# Editing a nanobody against UreE

A tyrosine on a surface loop, with leucines and a tryptophan nearby, marks this site on the urease accessory protein UreE from Chryseobacterium. The binder is a 125-residue nanobody, and both chains are numbered sequentially, without an antibody scheme. All structures and changes in binding here are predictions, not measurements.

Target: MNTIQPIVIDEVKTAIHLNDRHTDVLELEWFENKKQKLTRTTKSGLVLEIRLGNLKEWQQGDQLYSNGKLIASIHFKPCLTICFPAKNDAEAADFCYFIGNQHLPVFLTQGQSFAVPYDGRLYEQLSFRYGERIHLKDSQLLSNQSLRYLAKNKVHEN

Starting nanobody: EVQLVESGGGLVEAGGSLRLSCVASGLTSSIDAMAWFRQVPGQEREFVSHILWSSSSPYYADSVKGRFTISRDNAKNAMYLQMNELKPDDTAVYYCAAKVKLSGRLSRPGTYDFWGQGTQVTVSS

In silico complex, binder last:
Amino acid sequence: MNTIQPIVIDEVKTAIHLNDRHTDVLELEWFENKKQKLTRTTKSGLVLEIRLGNLKEWQQGDQLYSNGKLIASIHFKPCLTICFPAKNDAEAADFCYFIGNQHLPVFLTQGQSFAVPYDGRLYEQLSFRYGERIHLKDSQLLSNQSLRYLAKNKVHEN
Amino acid sequence: EVQLVESGGGLVEAGGSLRLSCVASGLTSSIDAMAWFRQVPGQEREFVSHILWSSSSPYYADSVKGRFTISRDNAKNAMYLQMNELKPDDTAVYYCAAKVKLSGRLSRPGTYDFWGQGTQVTVSS
């Protein structure tokens, strides 16, 4: 009789640099970034229990510890996104206002494109509004790329 | 039970062609869209092509535009990818994915409801 006991995660550290070694991975969907309590199986098959008790937005590469030992890192799964590379502030405001009426978060991705998670009806509306400027791309939607996060933290390169 | 079954992969010389098929069975909701993805082991999954089911509107990643053609057969719940002018960089496992119209809460933005097991495409030089 085999009993699998969850590994209790008691500490989360934000990654300071990328670790490309064979650290185990806990995958999350883009919309799970604010889940406070999780019981999940890692890619290697470890069952983790996370009960940190405070609101935290997960970040890509967050390191999960149990009793001082690194157990796994957070990896957000790519999803299909609708991307719009605004050329100026007026276009950016128009796009973000339009998306805001859809109650979806807006992300600012690499290359300074705005991105939102794909929805078929939204894609048709955006294609009508912006034409060929709309692109589909499979990409990560990360918490630290959301406009809400960027507005609060003012994360900029000098 | 919903299943997506890919077929048509194989070994082909550079400059050659392959036609991939994906047949969906067991669907309890209508298809919203289907897509092809590809992945080389140790690398992140790459979006290849997407087709809206209602309009048959195709979309292609820049890396395959002009060489690949996506199509669908509504009566068979099948999607196809005609791959021409294949390059060694096209070598990957190709996955079919499907997004169904919302039946409850399964069809969430940006996610796919069902995935195939993949078919290997190998392009030799």
């Amino acid at each position: 009789m085999n009993t699998i006991q969850p590994i209790v995660i008691d500490e989360v550290k934000t990654a300071i640099h990328l670790n490309d070694r064979h650290t185990d991975v806990l995958e999350l969907e883009w919309f799970e970034n604010k889940k406070q309590k999780l019981t999940r199986t890692t890619k290697s098959g470890l069952v983790l229990e996370i009960r940190l008790g405070n609101l935290k937005e997960w970040q890509q590469g967050d390191q999960l510890y149990s009793n001082g030992k690194l157990i796994a890192s957070i990896h957000f799964k790519p999803c299909l996104t609708i991307c719009f590379p605004a050329k100026n502030d007026a276009e950016a405001a128009d796009f973000c206002y339009f998306i805001g009426n859809q109650h979806l978060p807006v992300f600012l991705t690499q290359g300074q494109s705005f991105a939102v998670p794909y929805d078929g009806r939204l894609y048709e509306q955006l294609s009508f509004r912006y034409g060929e400027r709309i692109h589909l791309k499979d990409s990560q939607l990360l918490s630290n790329q959301s406009l809400r996060y960027l507005a609060k933290n003012k994360v900029h390169e000098n | 039970e919903v299943q997506l079954v890919e077929s048509g992969g194989g070994l082909v010389e550079a400059g050659g062609s392959l036609r991939l098929s994906c047949v969906a069975s067991g669907l309890t909701s209508s298809i919203d869209a289907m897509a092809w993805f590809r992945q080389v082991p140790g690398q992140e999954r790459e979006f290849v092509s997407h087709i809206l089911w209602s309009s048959s509107s195709p979309y292609y990643a820049d890396s395959v535009k002009g060489r690949f053609t996506i199509s669908r057969d509504n009566a068979k719940n099948a999607m196809y990818l005609q791959m021409n002018e294949l390059k060694p960089d096209d070598t990957a496992v190709y996955y079919c994915a499907a997004k169904v119209k919302l039946s409850g809460r399964l069809s969430r933005p940006g996610t796919y409801d069902f995935w195939g097991q993949g078919t290997q495409v190998t392009v030799s030089s």

## 1. L52S

L52S is predicted to strengthen binding and becomes the running best. In CDR2, Leu52 packs against target Tyr123, whereas serine only grazes target Glu124. A small polar group may suit this acidic neighbor better.

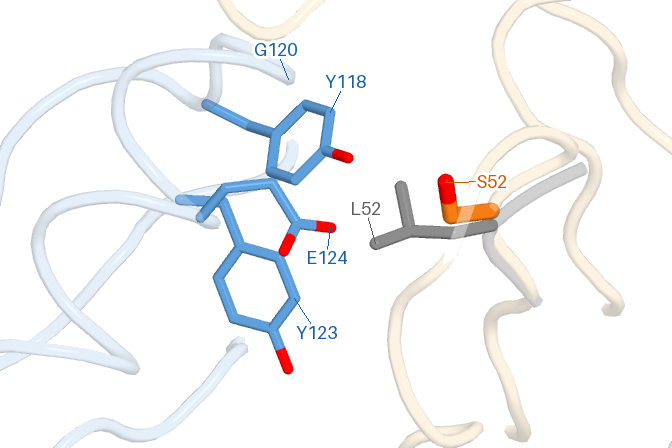
L52S near target Tyr123 and Glu124, with the old side chain gray, the new one orange and target residues blue. Here and below, any dashes link polar atoms that lie close in one sampled model; the text goes by what most predictions agree on, which may be fewer bonds.

## 2. T111N

T111N ranks far lower and is dropped. Thr111 in CDR3 only brushes target Glu29 and Phe31, yet asparagine leaves the complex without a reliable pose. Such light contacts do not explain the loss.

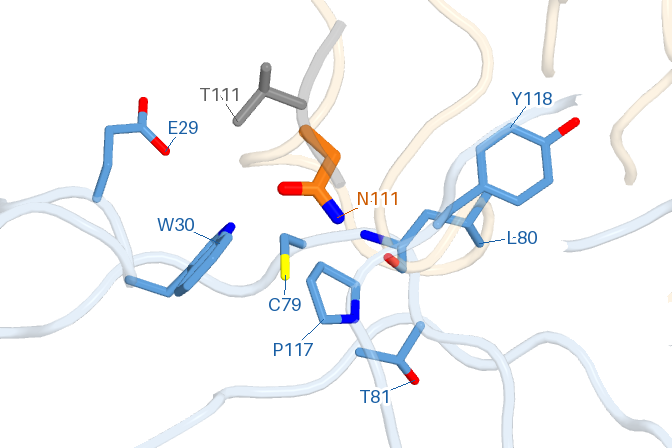
T111N on the earlier pose, near target Glu29, Trp30 and Tyr118.

## 3. Y112E

Y112E is predicted to impair binding severely, so tyrosine stays. Its CDR3 ring rests on target Leu80, while glutamate yields no dependable model. A charge is probably a poor partner for this hydrophobic surface.

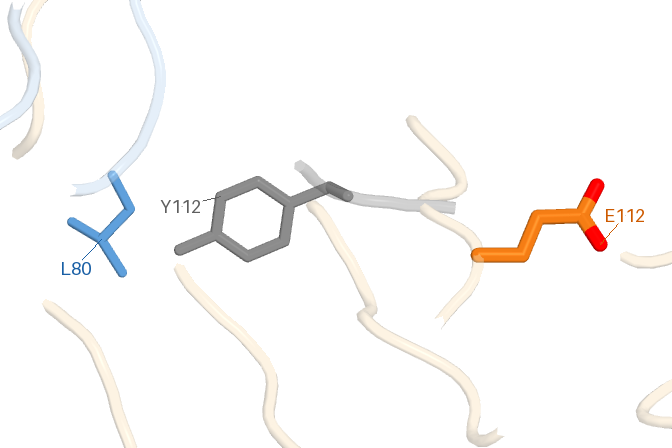
Y112E on the earlier pose, beside target Leu80.

## 4. G110S

G110S ranks far below the running best and is discarded. Gly110 in CDR3 hydrogen-bonds backbone to backbone with target Leu80 and Tyr118. With serine the pose becomes uncertain, suggesting that this close approach leaves no room for a side chain.

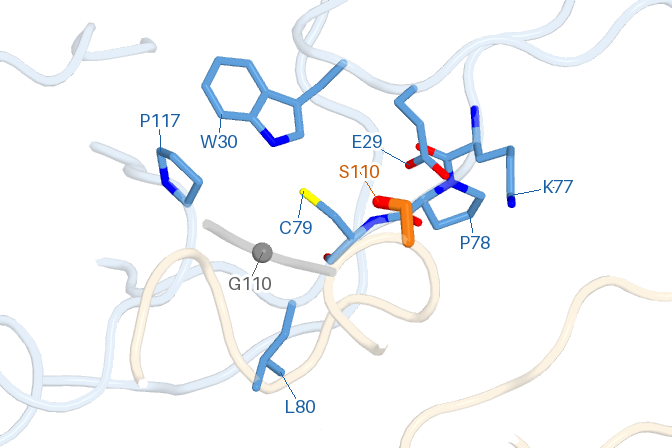
G110S on the earlier pose, near target Cys79, Leu80 and Pro117.

## 5. A33L

A33L leaves predicted binding essentially unchanged and is not kept. Ala33 in CDR1 skims target Tyr118; leucine reaches target Leu80, and the pose shifts. Binder Asp32 gains a hydrogen bond to Tyr118, but binder His50 loses its hold on that ring and binder Phe47 leaves Leu80. Gains and losses seem to cancel.

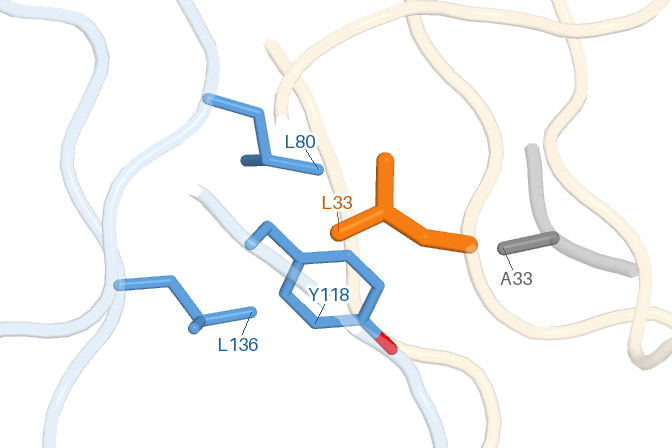
A33L with target Leu80, Tyr118 and Leu136.

## 6. G110W

G110W is predicted to destabilize the complex greatly, so glycine remains. No trustworthy pose replaces its backbone pairing with target Leu80 and Tyr118. Since small and large substitutes fare alike, the loop may need glycine's compactness or its unusual backbone angles.

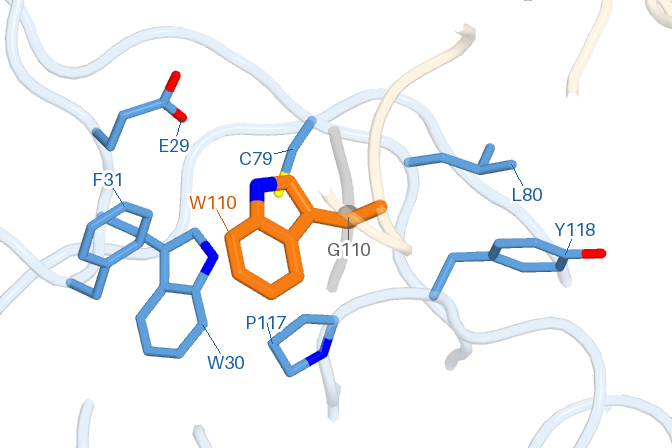
G110W near target Trp30, Leu80 and Tyr118.

## 7. P109Y

P109Y is predicted to improve binding and joins L52S in the running best. In CDR3, tyrosine keeps proline's backbone hydrogen bond to target Trp30 and its packing on Trp30 and Pro117, while extending to Leu104 and Asp119. The larger ring plausibly fills space that proline leaves open. Elsewhere, binder Asp32 engages target Gly120 and the Arg121 backbone.

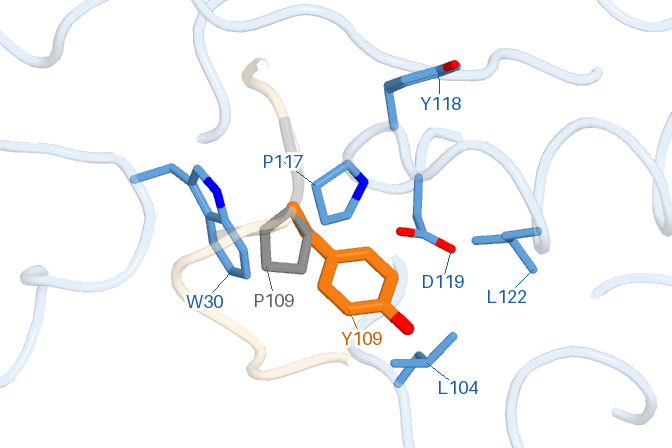
P109Y among target Trp30, Leu104, Pro117 and Asp119.

## 8. Y59G

With Y59G, predicted binding weakens sharply, and the edit is abandoned. Tyr59 in CDR2 lies against target His135 and Leu136, hydrogen-bonding to His135 and the Leu136 backbone. Glycine makes only faint contact with target Tyr123 and Leu136, and binder Asp32 loses its new contacts. Tyrosine's combination of ring and hydroxyl appears to anchor CDR2 to this strand.

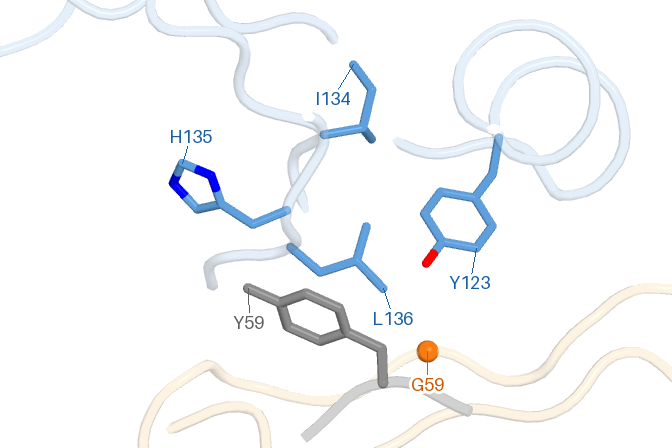
Y59G beside target Tyr123, His135 and Leu136.

## 9. S107Y

S107Y ranks lower and is set aside. Both serine and tyrosine pack on target Phe31 from CDR3, so the ring finds no new partner. Binder Arg45 gains a salt bridge to target Asp138, but binder Asp32 loses target Gly120 and Arg121. The extra bulk may unsettle how the nanobody sits.

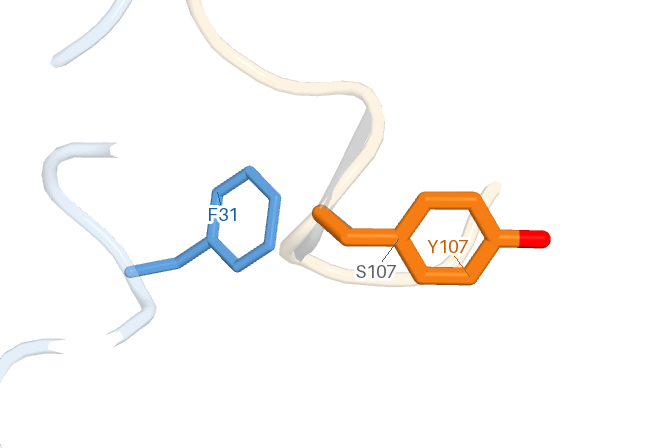
S107Y against target Phe31.

## 10. S107T

S107T ranks level with the running best, which retains serine. Threonine also packs on target Phe31, and binder Asp32 loses its bond to the target Arg121 backbone at no evident cost. A small side chain seems sufficient here.

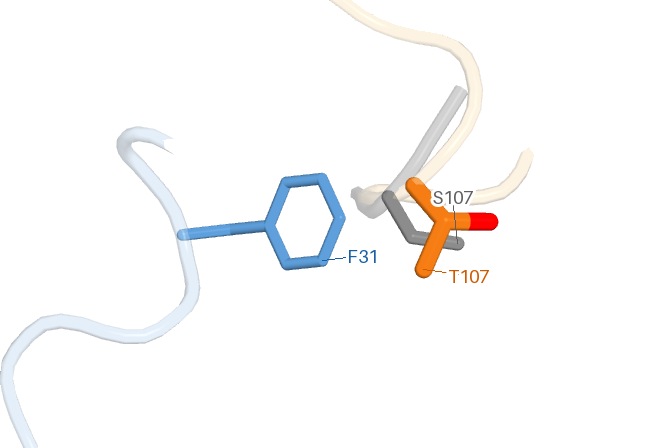
S107T against target Phe31.

## 11. Y109F+T111H+Y112F

Y109F+T111H+Y112F is predicted to stabilize the complex, and all three edits carry forward. Phe109 gives up packing on target Trp30 but keeps the backbone bond to it and the contacts with Leu104, Pro117 and Asp119. His111 hydrogen-bonds to target Glu29, where threonine only skirted target Tyr118. Phe112, like the tyrosine it replaces, packs on target Leu80 and Tyr118.

Both hydroxyls look dispensable and the histidine bond may help, but no edit can be credited alone.

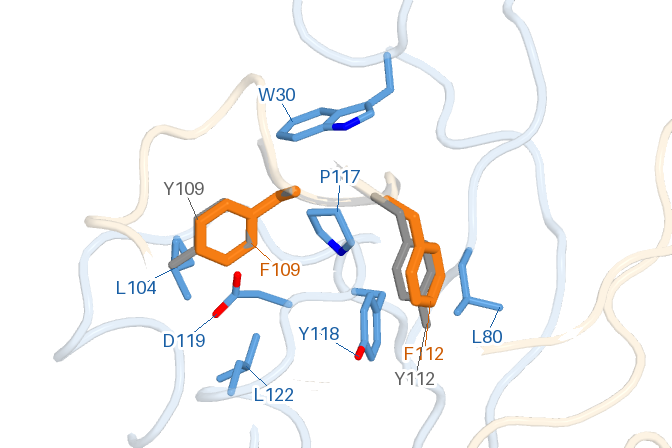
Y109F and Y112F with target Trp30, Leu80, Leu104 and Tyr118.

## 12. D32N

D32N makes no appreciable difference to predicted binding and is not adopted. Asparagine keeps aspartate's CDR1 packing on target Gly120 and adds a hydrogen bond to target Glu124, while binder Ser56 loses its own bond to Glu124. One donor apparently just replaces another.

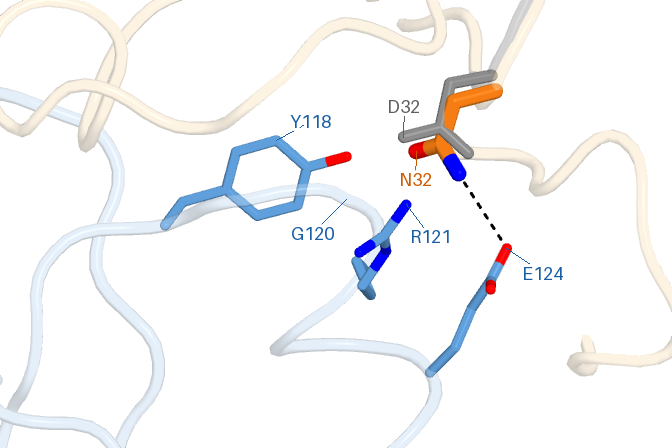
D32N near target Gly120, Arg121 and Glu124.

## 13. F109V

F109V is predicted to weaken binding, so phenylalanine stays. Valine packs on target Trp30, Leu104 and Pro117 but lacks the Asp119 contact and the backbone bond to Trp30. Binder Lys99 also loses its salt bridge to Asp119. Like proline, valine seems too short to fill this space.

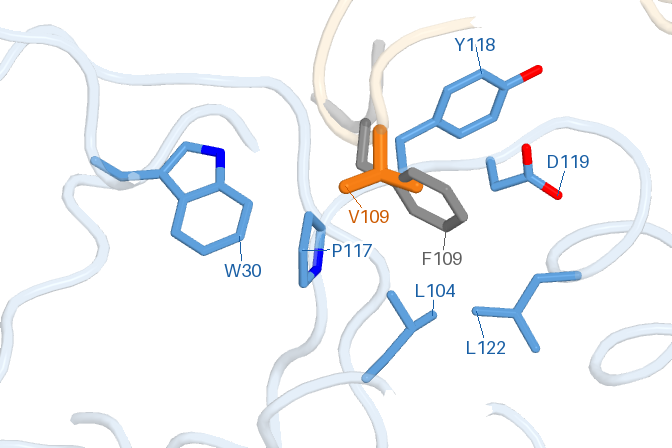
F109V among target Trp30, Leu104, Pro117 and Asp119.

## 14. K99P+S107Y+F109A

K99P+S107Y+F109A ranks much lower and is rejected. No credible pose emerges. Proline removes the CDR3 lysine that pairs with target Asp119, tyrosine adds bulk where serine meets target Phe31, and alanine removes the ring on target Leu104 and Pro117. S107Y already ranks lower alone, but each edit's share here is unknown.

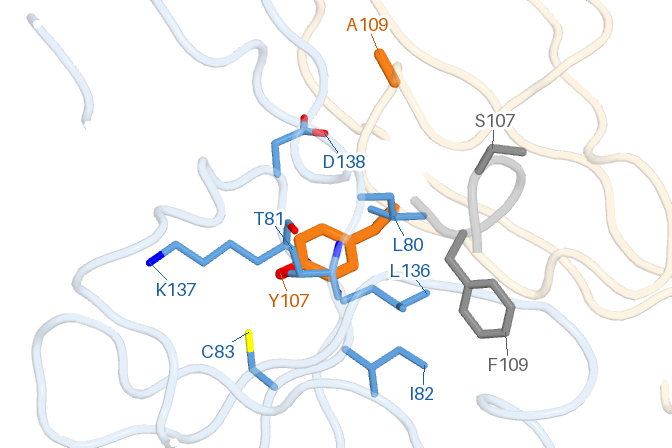
F109A and S107Y on the earlier pose, with target Leu80, Leu136 and Asp138.

## 15. S56R+Y59V+F112Y

S56R+Y59V+F112Y is predicted to impair binding heavily, and the running best stands. The pose shifts. In CDR2, Arg56 replaces serine's hydrogen bond to target Glu124 with a salt bridge, but brings its positive charge close to target Arg121. Val59 packs on target Tyr123 and Leu136 without tyrosine's hydrogen bonds, and Tyr112 retains only a trace of contact with target Leu80. Losing Tyr59 is a likely contributor, given Y59G, although these edits cannot be separated.

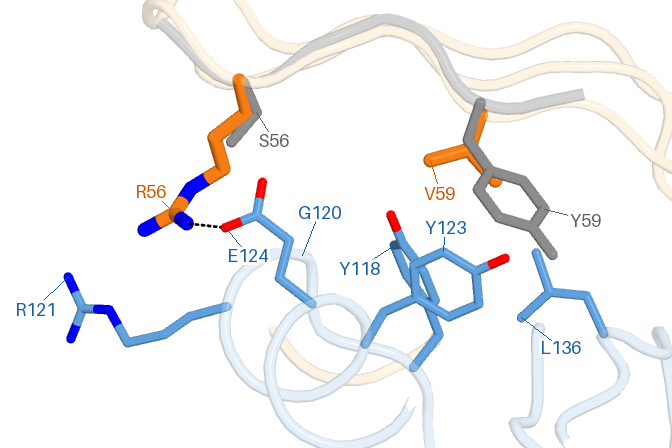
Y59V and S56R near target Arg121, Glu124 and Leu136, with the old binder laid onto the new pose.

## What this target wants from a binder

The best design is variant 11, carrying L52S+P109F+T111H+Y112F. It ranks far higher than the start, and its interface is modelled with confidence.

Final nanobody: EVQLVESGGGLVEAGGSLRLSCVASGLTSSIDAMAWFRQVPGQEREFVSHISWSSSSPYYADSVKGRFTISRDNAKNAMYLQMNELKPDDTAVYYCAAKVKLSGRLSRFGHFDFWGQGTQVTVSS

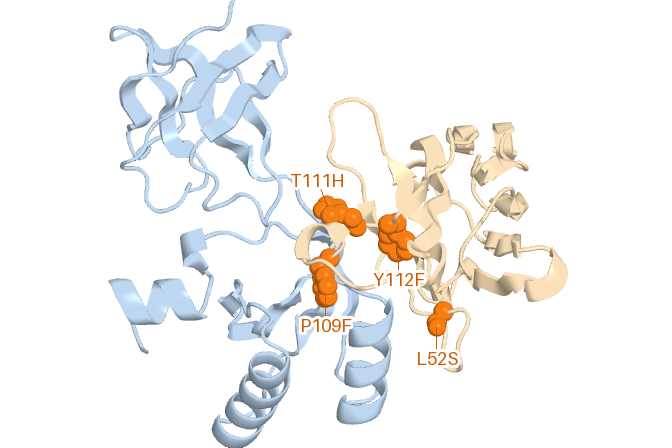
The final complex, with the target pale blue, the binder pale orange and side chains that differ from the start as orange spheres.

In CDR3, the predictions favor Gly110, whose backbone pairs with target Leu80 and Tyr118, flanked by aromatic rings: one at 109 over target Leu104, Pro117 and Asp119, and one at 112 over Leu80 and Tyr118. Binder His111 and Lys99 supply polar partners for target Glu29 and Asp119, though neither is tested alone.

In CDR2, they favor Tyr59 against target His135 and Leu136, and a small polar residue at 52, which joins Ser54 and Ser56 in hydrogen-bonding to target Glu124. Binder His50 holds target Tyr118, while framework Phe47 covers target Leu80 and Leu136.

The edits tried at binder positions 32 and 33 make little difference. The predictions argue against a side chain at 110, shrinking the rings at 59 or 109, bulk at 107, asparagine at 111 and a negative charge at 112.